A phenylalanine stands out among the mostly charged and polar side chains on one helical face of prefoldin subunit 1 from Diptera. That face is the target here, and the binder is a nanobody. All the structures and outcomes below come from a computer model, so they are plausible predictions that no experiment has checked.

Target sequence: MAQMDMELKKAFTEMQINKLETTKKINMIDMKCDMVKTGKQKYTLTEKSTSNLTDDTRVYMSVGRMFLLTDLDNMRSELKSKQDKCDKAIELLEKKKEFLQKSLKDQEDGLRELVQQRKEADVPAK

Starting nanobody: QVQLQESGGGLVQPGSSLRLSCAASGFVFYILYMAWVRQAPGKGPEWVSSINNNGKETWYATSVKGRFSISRDNPSKTLYLQMNSLRPEDSAVYYCARVFTAFYDDGISYRGQGTQVTVSS

Folding the sequences together gives this model.
């Protein structure tokens, strides 16, 4: 009786810690995802801003602390590549978030089943 | 006290199989998701596989899918990793971990000592 109560209390404490840690990670994932989305939007707007330029337009791209002369086709190719990388990063982050959310739900459901099984074990045999 | 103890590693030839085990104690094993991670010399930790609490759902890194199989036996509090068609790039120290604690946080890990797997001719 007292020993079973202590094991259940330990399980609930572990699940509270799990919920806190998992929620922190989900919040960090949401923050990273927002940062990647903002970066993608900047690339998309830059790409749209070049839509009226001619092929001969001289374009400078920022590389660290420098600006490098490039042509418009190279710039558009680089912007498209960066947008695709952002999309892949967003997809990976969303999958990690979904996994963490599911794991927390399943672990909480498992604890509920444990509590129910312990209640049924305390009832006299039928 | 939480304990995780990995075993079953060794030196094998390419194409061989190994089965890793992880004995767990000090926590309620069967309500937690579990995972395997590995770390090769000079590299950061790499997630390998995860399994849900009842063992019916499994996840694999692309590099091992189709070759590795994760399983668990909840009554014996043991996690397994069956590794088939081993390649030299699978050489690493393998650790089991509770998903709840996040793998390889910079400051804290609830993994055991690990088990060395070396694949070379």
């Amino acid at each position: 009786m007292a020993q079973m109560d202590m094991e259940l209390k330990k399980a609930f404490t572990e699940m509270q810690i799990n919920k806190l840690e998992t929620t922190k990670k989900i919040n960090m994932i949401d923050m990273k995802c927002d940062m990647v989305k903002t970066g993608k939007q900047k690339y998309t707007l830059t790409e749209k801003s070049t839509s009226n330029l001619t092929d001969d337009t001289r374009v400078y791209m920022s590389v660290g602390r420098m600006f490098l002369l490039t042509d418009l086709d190279n710039m558009r190719s680089e912007l498209k590549s960066k947008q695709d990388k952002c999309d892949k990063a967003i997809e990976l982050l969303e999958k990690k978030k979904e996994f963490l959310q599911k794991s927390l739900k399943d672990q909480e459901d498992g604890l509920r089943e444990l509590v129910q099984q312990r209640k049924e074990a305390d009832v006299p045999a039928k | 006290q939480v304990q995780l103890q990995e075993s079953g590693g060794g030196l094998v030839q390419p194409g061989s199989s190994l089965r890793l085990s992880c004995a767990a104690s000090g926590f309620v094993f069967y309500i937690l998701y579990m995972a395997w991670v590995r770390q090769a010399p000079g590299k950061g930790p790499e997630w390998v596989s995860s399994i849900n609490n009842n063992g019916k759902e499994t996840w694999y890194a692309t590099s091992v899918k189709g070759r590795f199989s994760i399983s668990r036996d909840n009554p014996s509090k043991t996690l397994y990793l069956q590794m088939n068609s081993l390649r030299p790039e699978d050489s690493a120290v393998y650790y089991c971990a509770r998903v709840f604690t996040a793998f390889y946080d910079d400051g804290i890990s609830y993994r055991g000592q690990g088990t060395q797997v070396t694949v070379s001719s």

Residues are numbered sequentially along each chain, not by an antibody scheme. The phenylalanine is the target's F99, and the starting binder meets it with Y33 from CDR1, W59 from CDR2 and V99 from CDR3. Each design mutates the best binder so far, the incumbent, and is compared with it.

## Design 1: I31T and Y33F

If I31T and Y33F are engineered into CDR1, the target is predicted to find the binder a far looser partner. In the incumbent, I31 rests against target G110, while Y33 lies across target F99, S103 and D106 and hydrogen-bonds to that aspartate. The variant has no reliable pose. It gives up both hydrophobic bulk and the tyrosine hydroxyl, and either loss could be responsible.

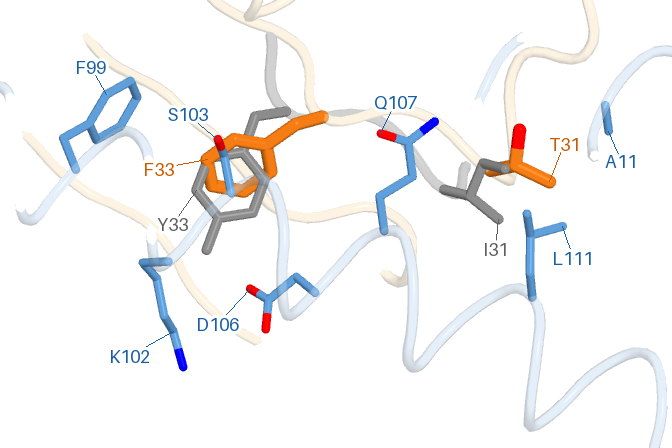
Y33F and I31T, with old side chains in gray, new ones in orange and target residues, including F99, D106 and L111, in blue. Dashes in these pictures mark polar contacts in a single prediction; only those that persist from model to model count as bonds in the text.

## Design 2: N53G

The modelled complex bearing N53G is likely looser than the incumbent's. This CDR2 asparagine hydrogen-bonds to the backbone of target D106. Glycine has no side chain to make that bond and adds flexibility to the loop, which may be why the variant cannot be placed with confidence.

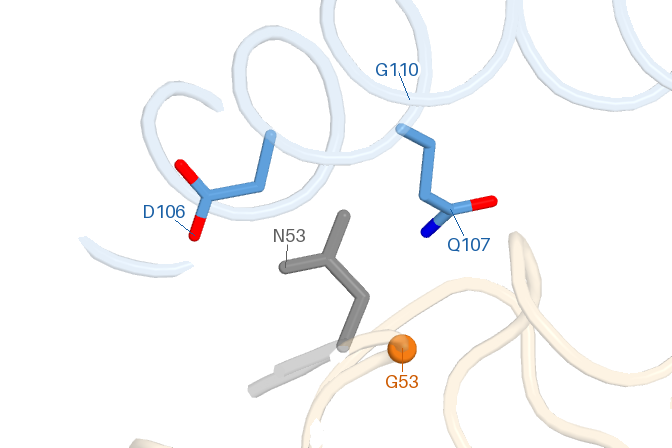
N53G beside target D106, Q107 and G110.

## Design 3: Y33N and N52I

Where Y33N and N52I are made, predicted affinity falls steeply, and no convincing pose emerges. Asparagine is probably too short to span target F99 and D106 as tyrosine does. In CDR2, N52 only grazes target D106, but a greasy isoleucine beside that charge may carry its own cost.

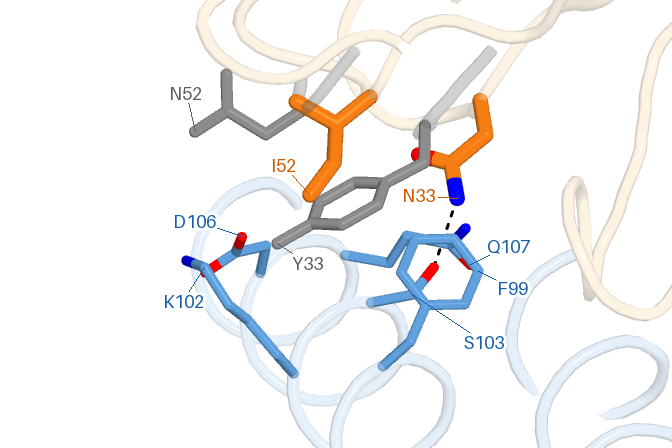
Y33N and N52I near target F99, K102 and D106.

## Design 4: V28W and Y33E

The binder takes on V28W and Y33E, and the predicted result is severely impaired binding with no settled pose. V28, in CDR1, sits against the small target A11, where tryptophan may be hard to accommodate. Glutamate at 33 removes the ring and would bring a negative charge toward target D106. The two effects cannot be separated here.

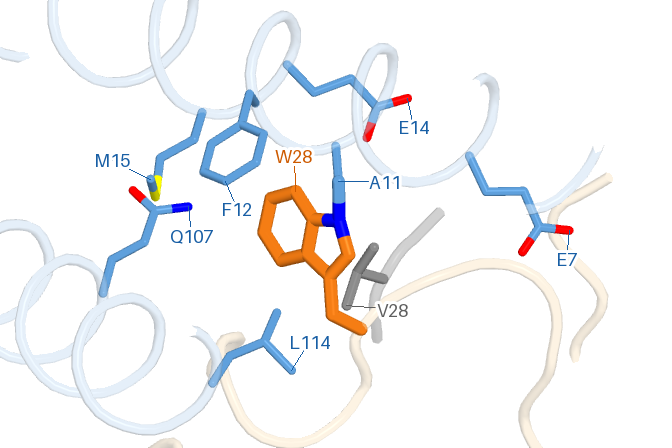
V28W with target residues including E7, A11, E14 and M15.

## Design 5: Y30I and V99T

The Y30I and V99T variant is expected to bind on par with the incumbent. In CDR1, isoleucine settles against target L114, which Y30 only brushes. In CDR3, threonine gives up the valine's contact with target F99. Elsewhere, binder V28 and N53 gain packing against target K10 and D106, while binder L32 leaves target Q107. Gains and losses may cancel, and neither mutation is kept.

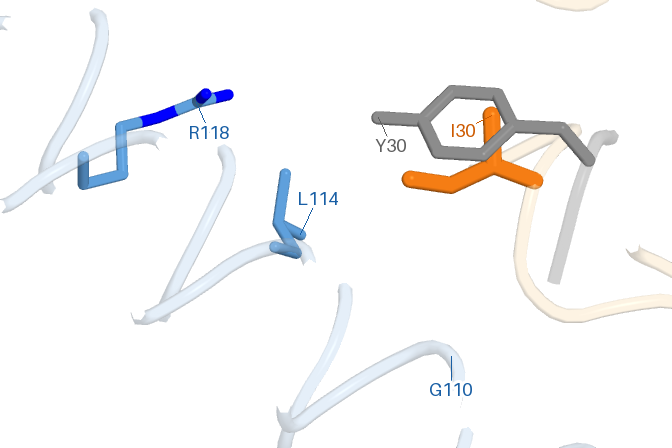
Y30I beside target G110, L114 and R118.

## Design 6: G26Q and F100L

If G26Q and F100L are introduced, the target is expected to find the binder an essentially unchanged partner. Position 26 of CDR1 skims target K10 with either residue. In CDR3, leucine keeps the phenylalanine's contact with target N18, reaches target K25 and adds a backbone hydrogen bond to target S103. Binder F27 and V28 also gain contacts, but binder L32 and Y33 lose target Q107 and F99, respectively. A ring at 100 seems dispensable, and the starting design remains the incumbent.

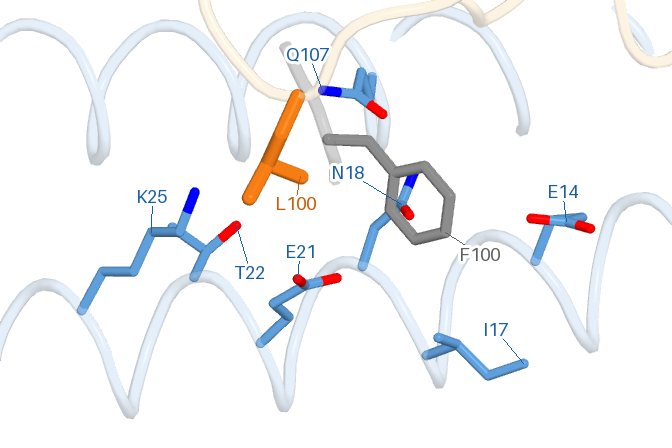
F100L among target residues including N18, E21 and K25.

## Design 7: T101R

Where T101R is made, modelled affinity climbs, and this design becomes the incumbent. The CDR3 threonine has no lasting contact with the target, whereas arginine just reaches target I17 and E21. Its positive charge may be drawn to the glutamate, though such light contact does not fully explain the gain.

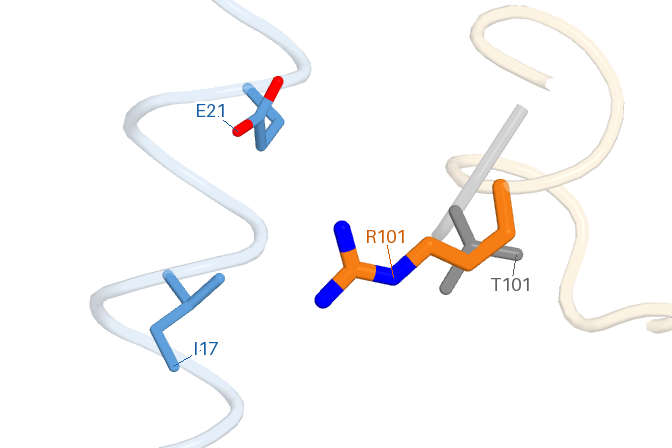
T101R with target I17 and E21.

## Design 8: Y30S and F100D

With Y30S and F100D, the modelled complex is likely tighter than the incumbent's. The mutated positions keep their partners: serine still only brushes target L114, and aspartate still lies against target N18. The pose shifts, however, bringing binder I31 onto target L111 and taking binder Y104 off target K25. The new hydrophobic contact could account for the gain, but neither mutation can be credited alone. Both are carried forward with T101R.

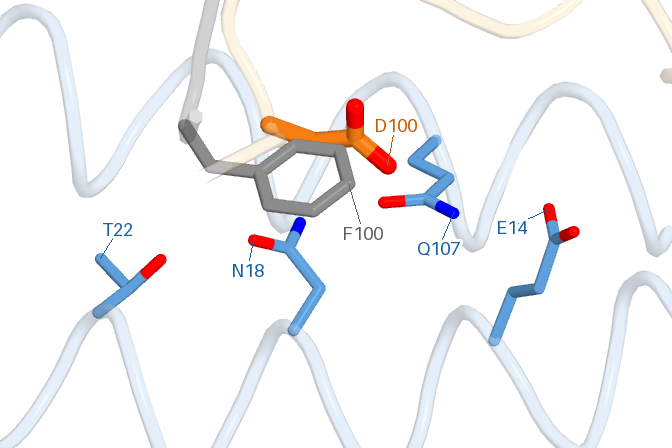
F100D near target E14, N18, T22 and Q107.

## Design 9: Y33L and R101W

The binder is changed by Y33L and R101W, and predicted binding suffers. Leucine still touches target F99, S103 and D106, but cannot make the hydrogen bonds that the incumbent's tyrosine forms with target K102 and D106. Tryptophan, replacing an arginine with no steady contact in this pose, leans on target N18 and E21 and makes a backbone hydrogen bond to the former. Binder N53 and V99 gain contacts too. The lost tyrosine bonds, the lost charge or both apparently outweigh these additions.

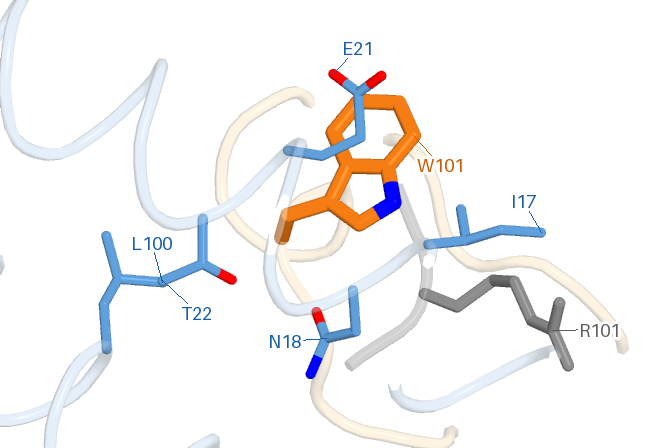
R101W near target I17, N18 and E21, with the old binder laid onto the new pose.

## Design 10: I31D and S50I

The I31D and S50I variant is expected to bind far more weakly than the incumbent, and it has no dependable pose. In the incumbent, I31 nestles among target Q107, G110, L111 and L114, a largely nonpolar patch where burying an aspartate should be costly. S50, in CDR2, touches target F99, and a bulkier isoleucine might crowd that ring.

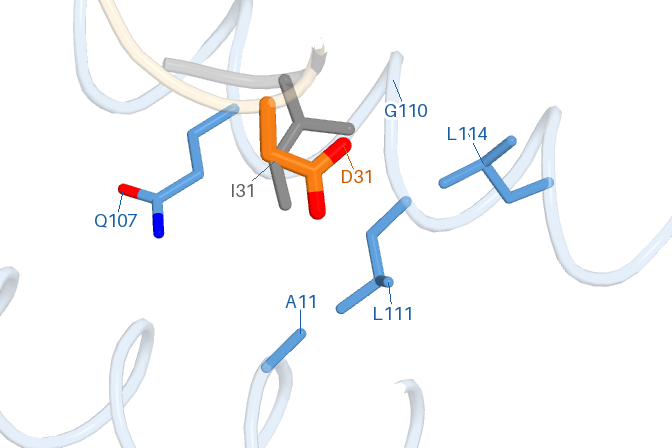
I31D against target Q107, G110, L111 and L114, with the variant laid onto the earlier design's pose.

## Design 11: V28L and R98F

If V28L and R98F are built in, the target is predicted to find the binder a looser partner. Leucine trades the valine's contact with target E7 for target A11, E14 and M15. In CDR3, phenylalanine forfeits the salt bridge from R98 to target E14 and finds no steady partner. Binder F27 gains packing, but binder I31 loses target Q107 and binder S50 loses target F99. The missing salt bridge is a plausible cause, although the larger residue at 28 may contribute.

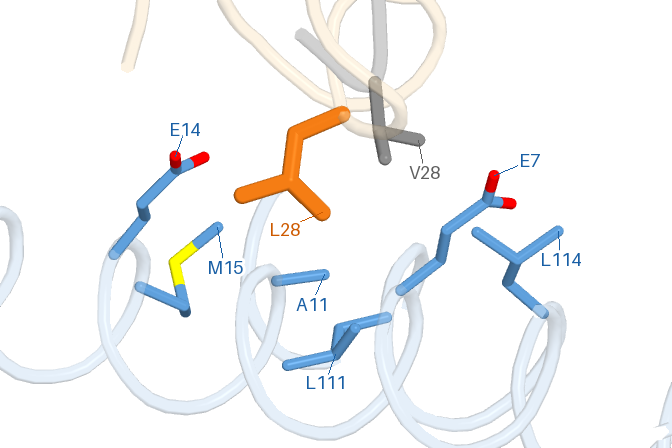
V28L with target residues including E7, A11, E14 and M15.

## Design 12: Y33K

The complex carrying Y33K is predicted to be far looser than the incumbent's, with no trustworthy pose. This single mutation isolates the tyrosine, which covers target F99 and S103 and hydrogen-bonds to target K102 and D106. Lysine could in principle pair with the aspartate, but it lacks a flat ring and would sit close to the target's own lysine.

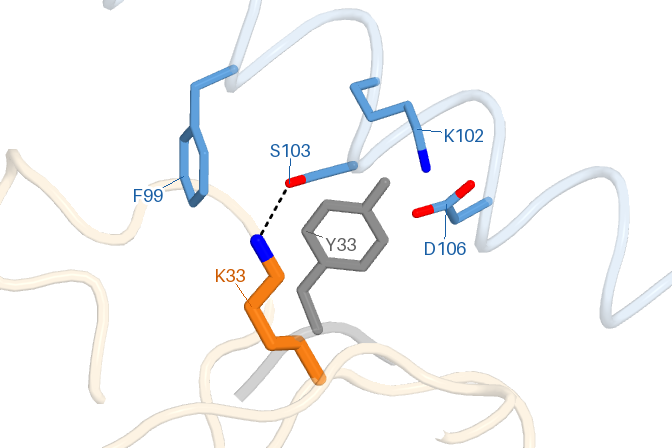
Y33K beside target F99, K102, S103 and D106.

## Design 13: I31R and R101P

Where I31R and R101P are made, computed affinity drops sharply, and the binder finds no clear placement. Arginine would push a long, charged side chain into the isoleucine's seat by target G110, L111 and L114. Proline at 101 costs no steady contact, but it removes a charge and constrains the CDR3 backbone, so it may share the blame.

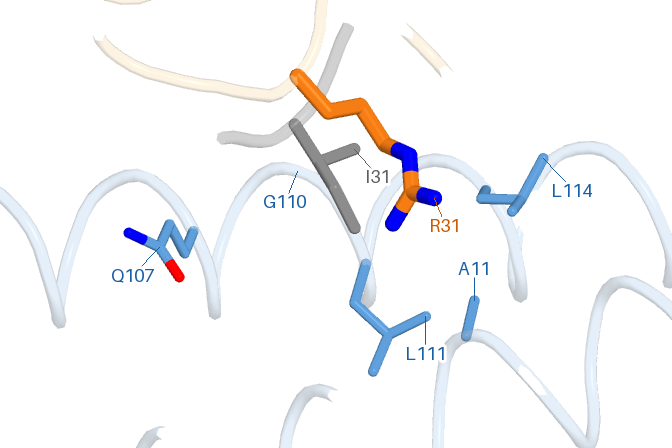
I31R near target Q107, G110, L111 and L114.

## Design 14: N53G

The binder receives N53G, this time alongside the three retained mutations, and its predicted binding weakens. The hydrogen bond to the backbone of target D106 disappears, and glycine makes no stable contact in its place. The same outcome in two backgrounds supports a useful role for the asparagine.

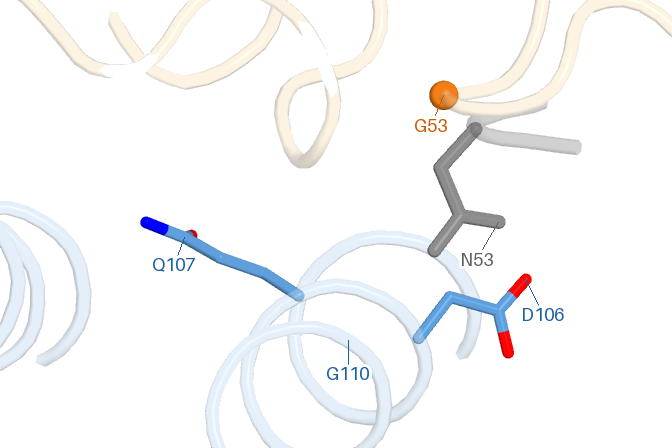
N53G with target D106, Q107 and G110.

## Design 15: V28W

The V28W variant is predicted to bind more weakly than the incumbent. Valine rests on target E7, and tryptophan keeps that contact while reaching target M4 and L114. The contacts alone do not explain the loss. Every design that enlarges position 28 fares worse, so extra bulk may disturb the seating of CDR1.

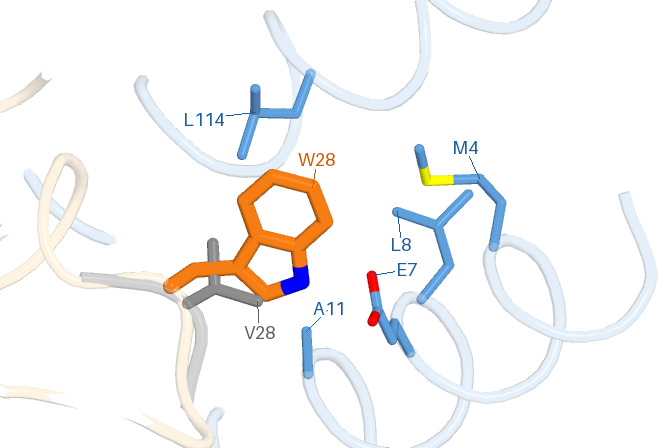
V28W among target residues including M4, E7 and L114.

## Design 16: A102M and F103P

If A102M and F103P are engineered into CDR3, the target is expected to find the binder a tighter partner, and both are kept. Alanine only grazes target K25, whereas M102 makes a backbone hydrogen bond to it. Proline lightly touches the same lysine, replacing a phenylalanine with no steady contact. Nearby, binder R101 gains a salt bridge with target E14, and binder Y104 gains packing against target I29 and a backbone hydrogen bond to target K96. The pair may favor a loop shape that presents these neighbors better.

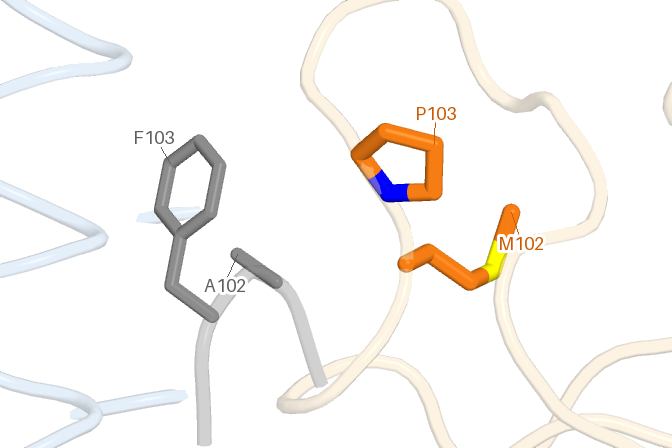
F103P and A102M, with the old binder laid onto the new pose and no target residue close enough to be drawn.

## What the target wants

The best design carries Y30S, F100D, T101R, A102M and F103P. It is predicted to bind far better than the start, and its interface is modelled with confidence.

Final nanobody: QVQLQESGGGLVQPGSSLRLSCAASGFVFSILYMAWVRQAPGKGPEWVSSINNNGKETWYATSVKGRFSISRDNPSKTLYLQMNSLRPEDSAVYYCARVDRMPYDDGISYRGQGTQVTVSS

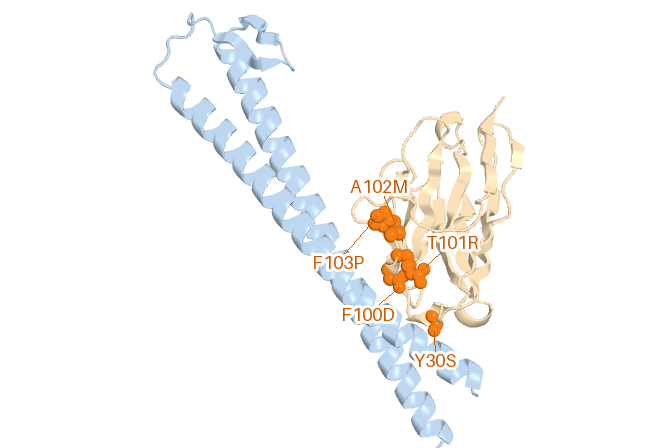
The whole final complex, with the target in pale blue, the binder in pale orange and side chains that differ from the start as orange spheres.

The predictions favor tyrosine at binder position 33, where one side chain both packs against target F99 and hydrogen-bonds to target K102 and D106. Binder S50, W59 and V99 complete the setting for that phenylalanine. They also favor a hydrophobic isoleucine at 31, facing target G110, L111 and L114, though this position is never mutated alone. A compact valine suits 28. Asparagine beats glycine at 53, even though its hydrogen bond is not among the final contacts.

Around this core, the favored design pairs charges: binder E57 with target K102, binder R98 and R101 with target E14, and the binder's own D106 with target K96. CDR3 positions 100 to 103 offer the most room for change, since every improved design alters that stretch. In the final loop, binder Y104 lies against target M28, I29 and K32.

The predictions argue against replacing binder Y33, putting polar or charged residues at 31, enlarging 28 or giving up the CDR3 arginines. They also caution against judging a mutation by the contacts it adds, because a side chain can touch more of this target and still lower the expected affinity.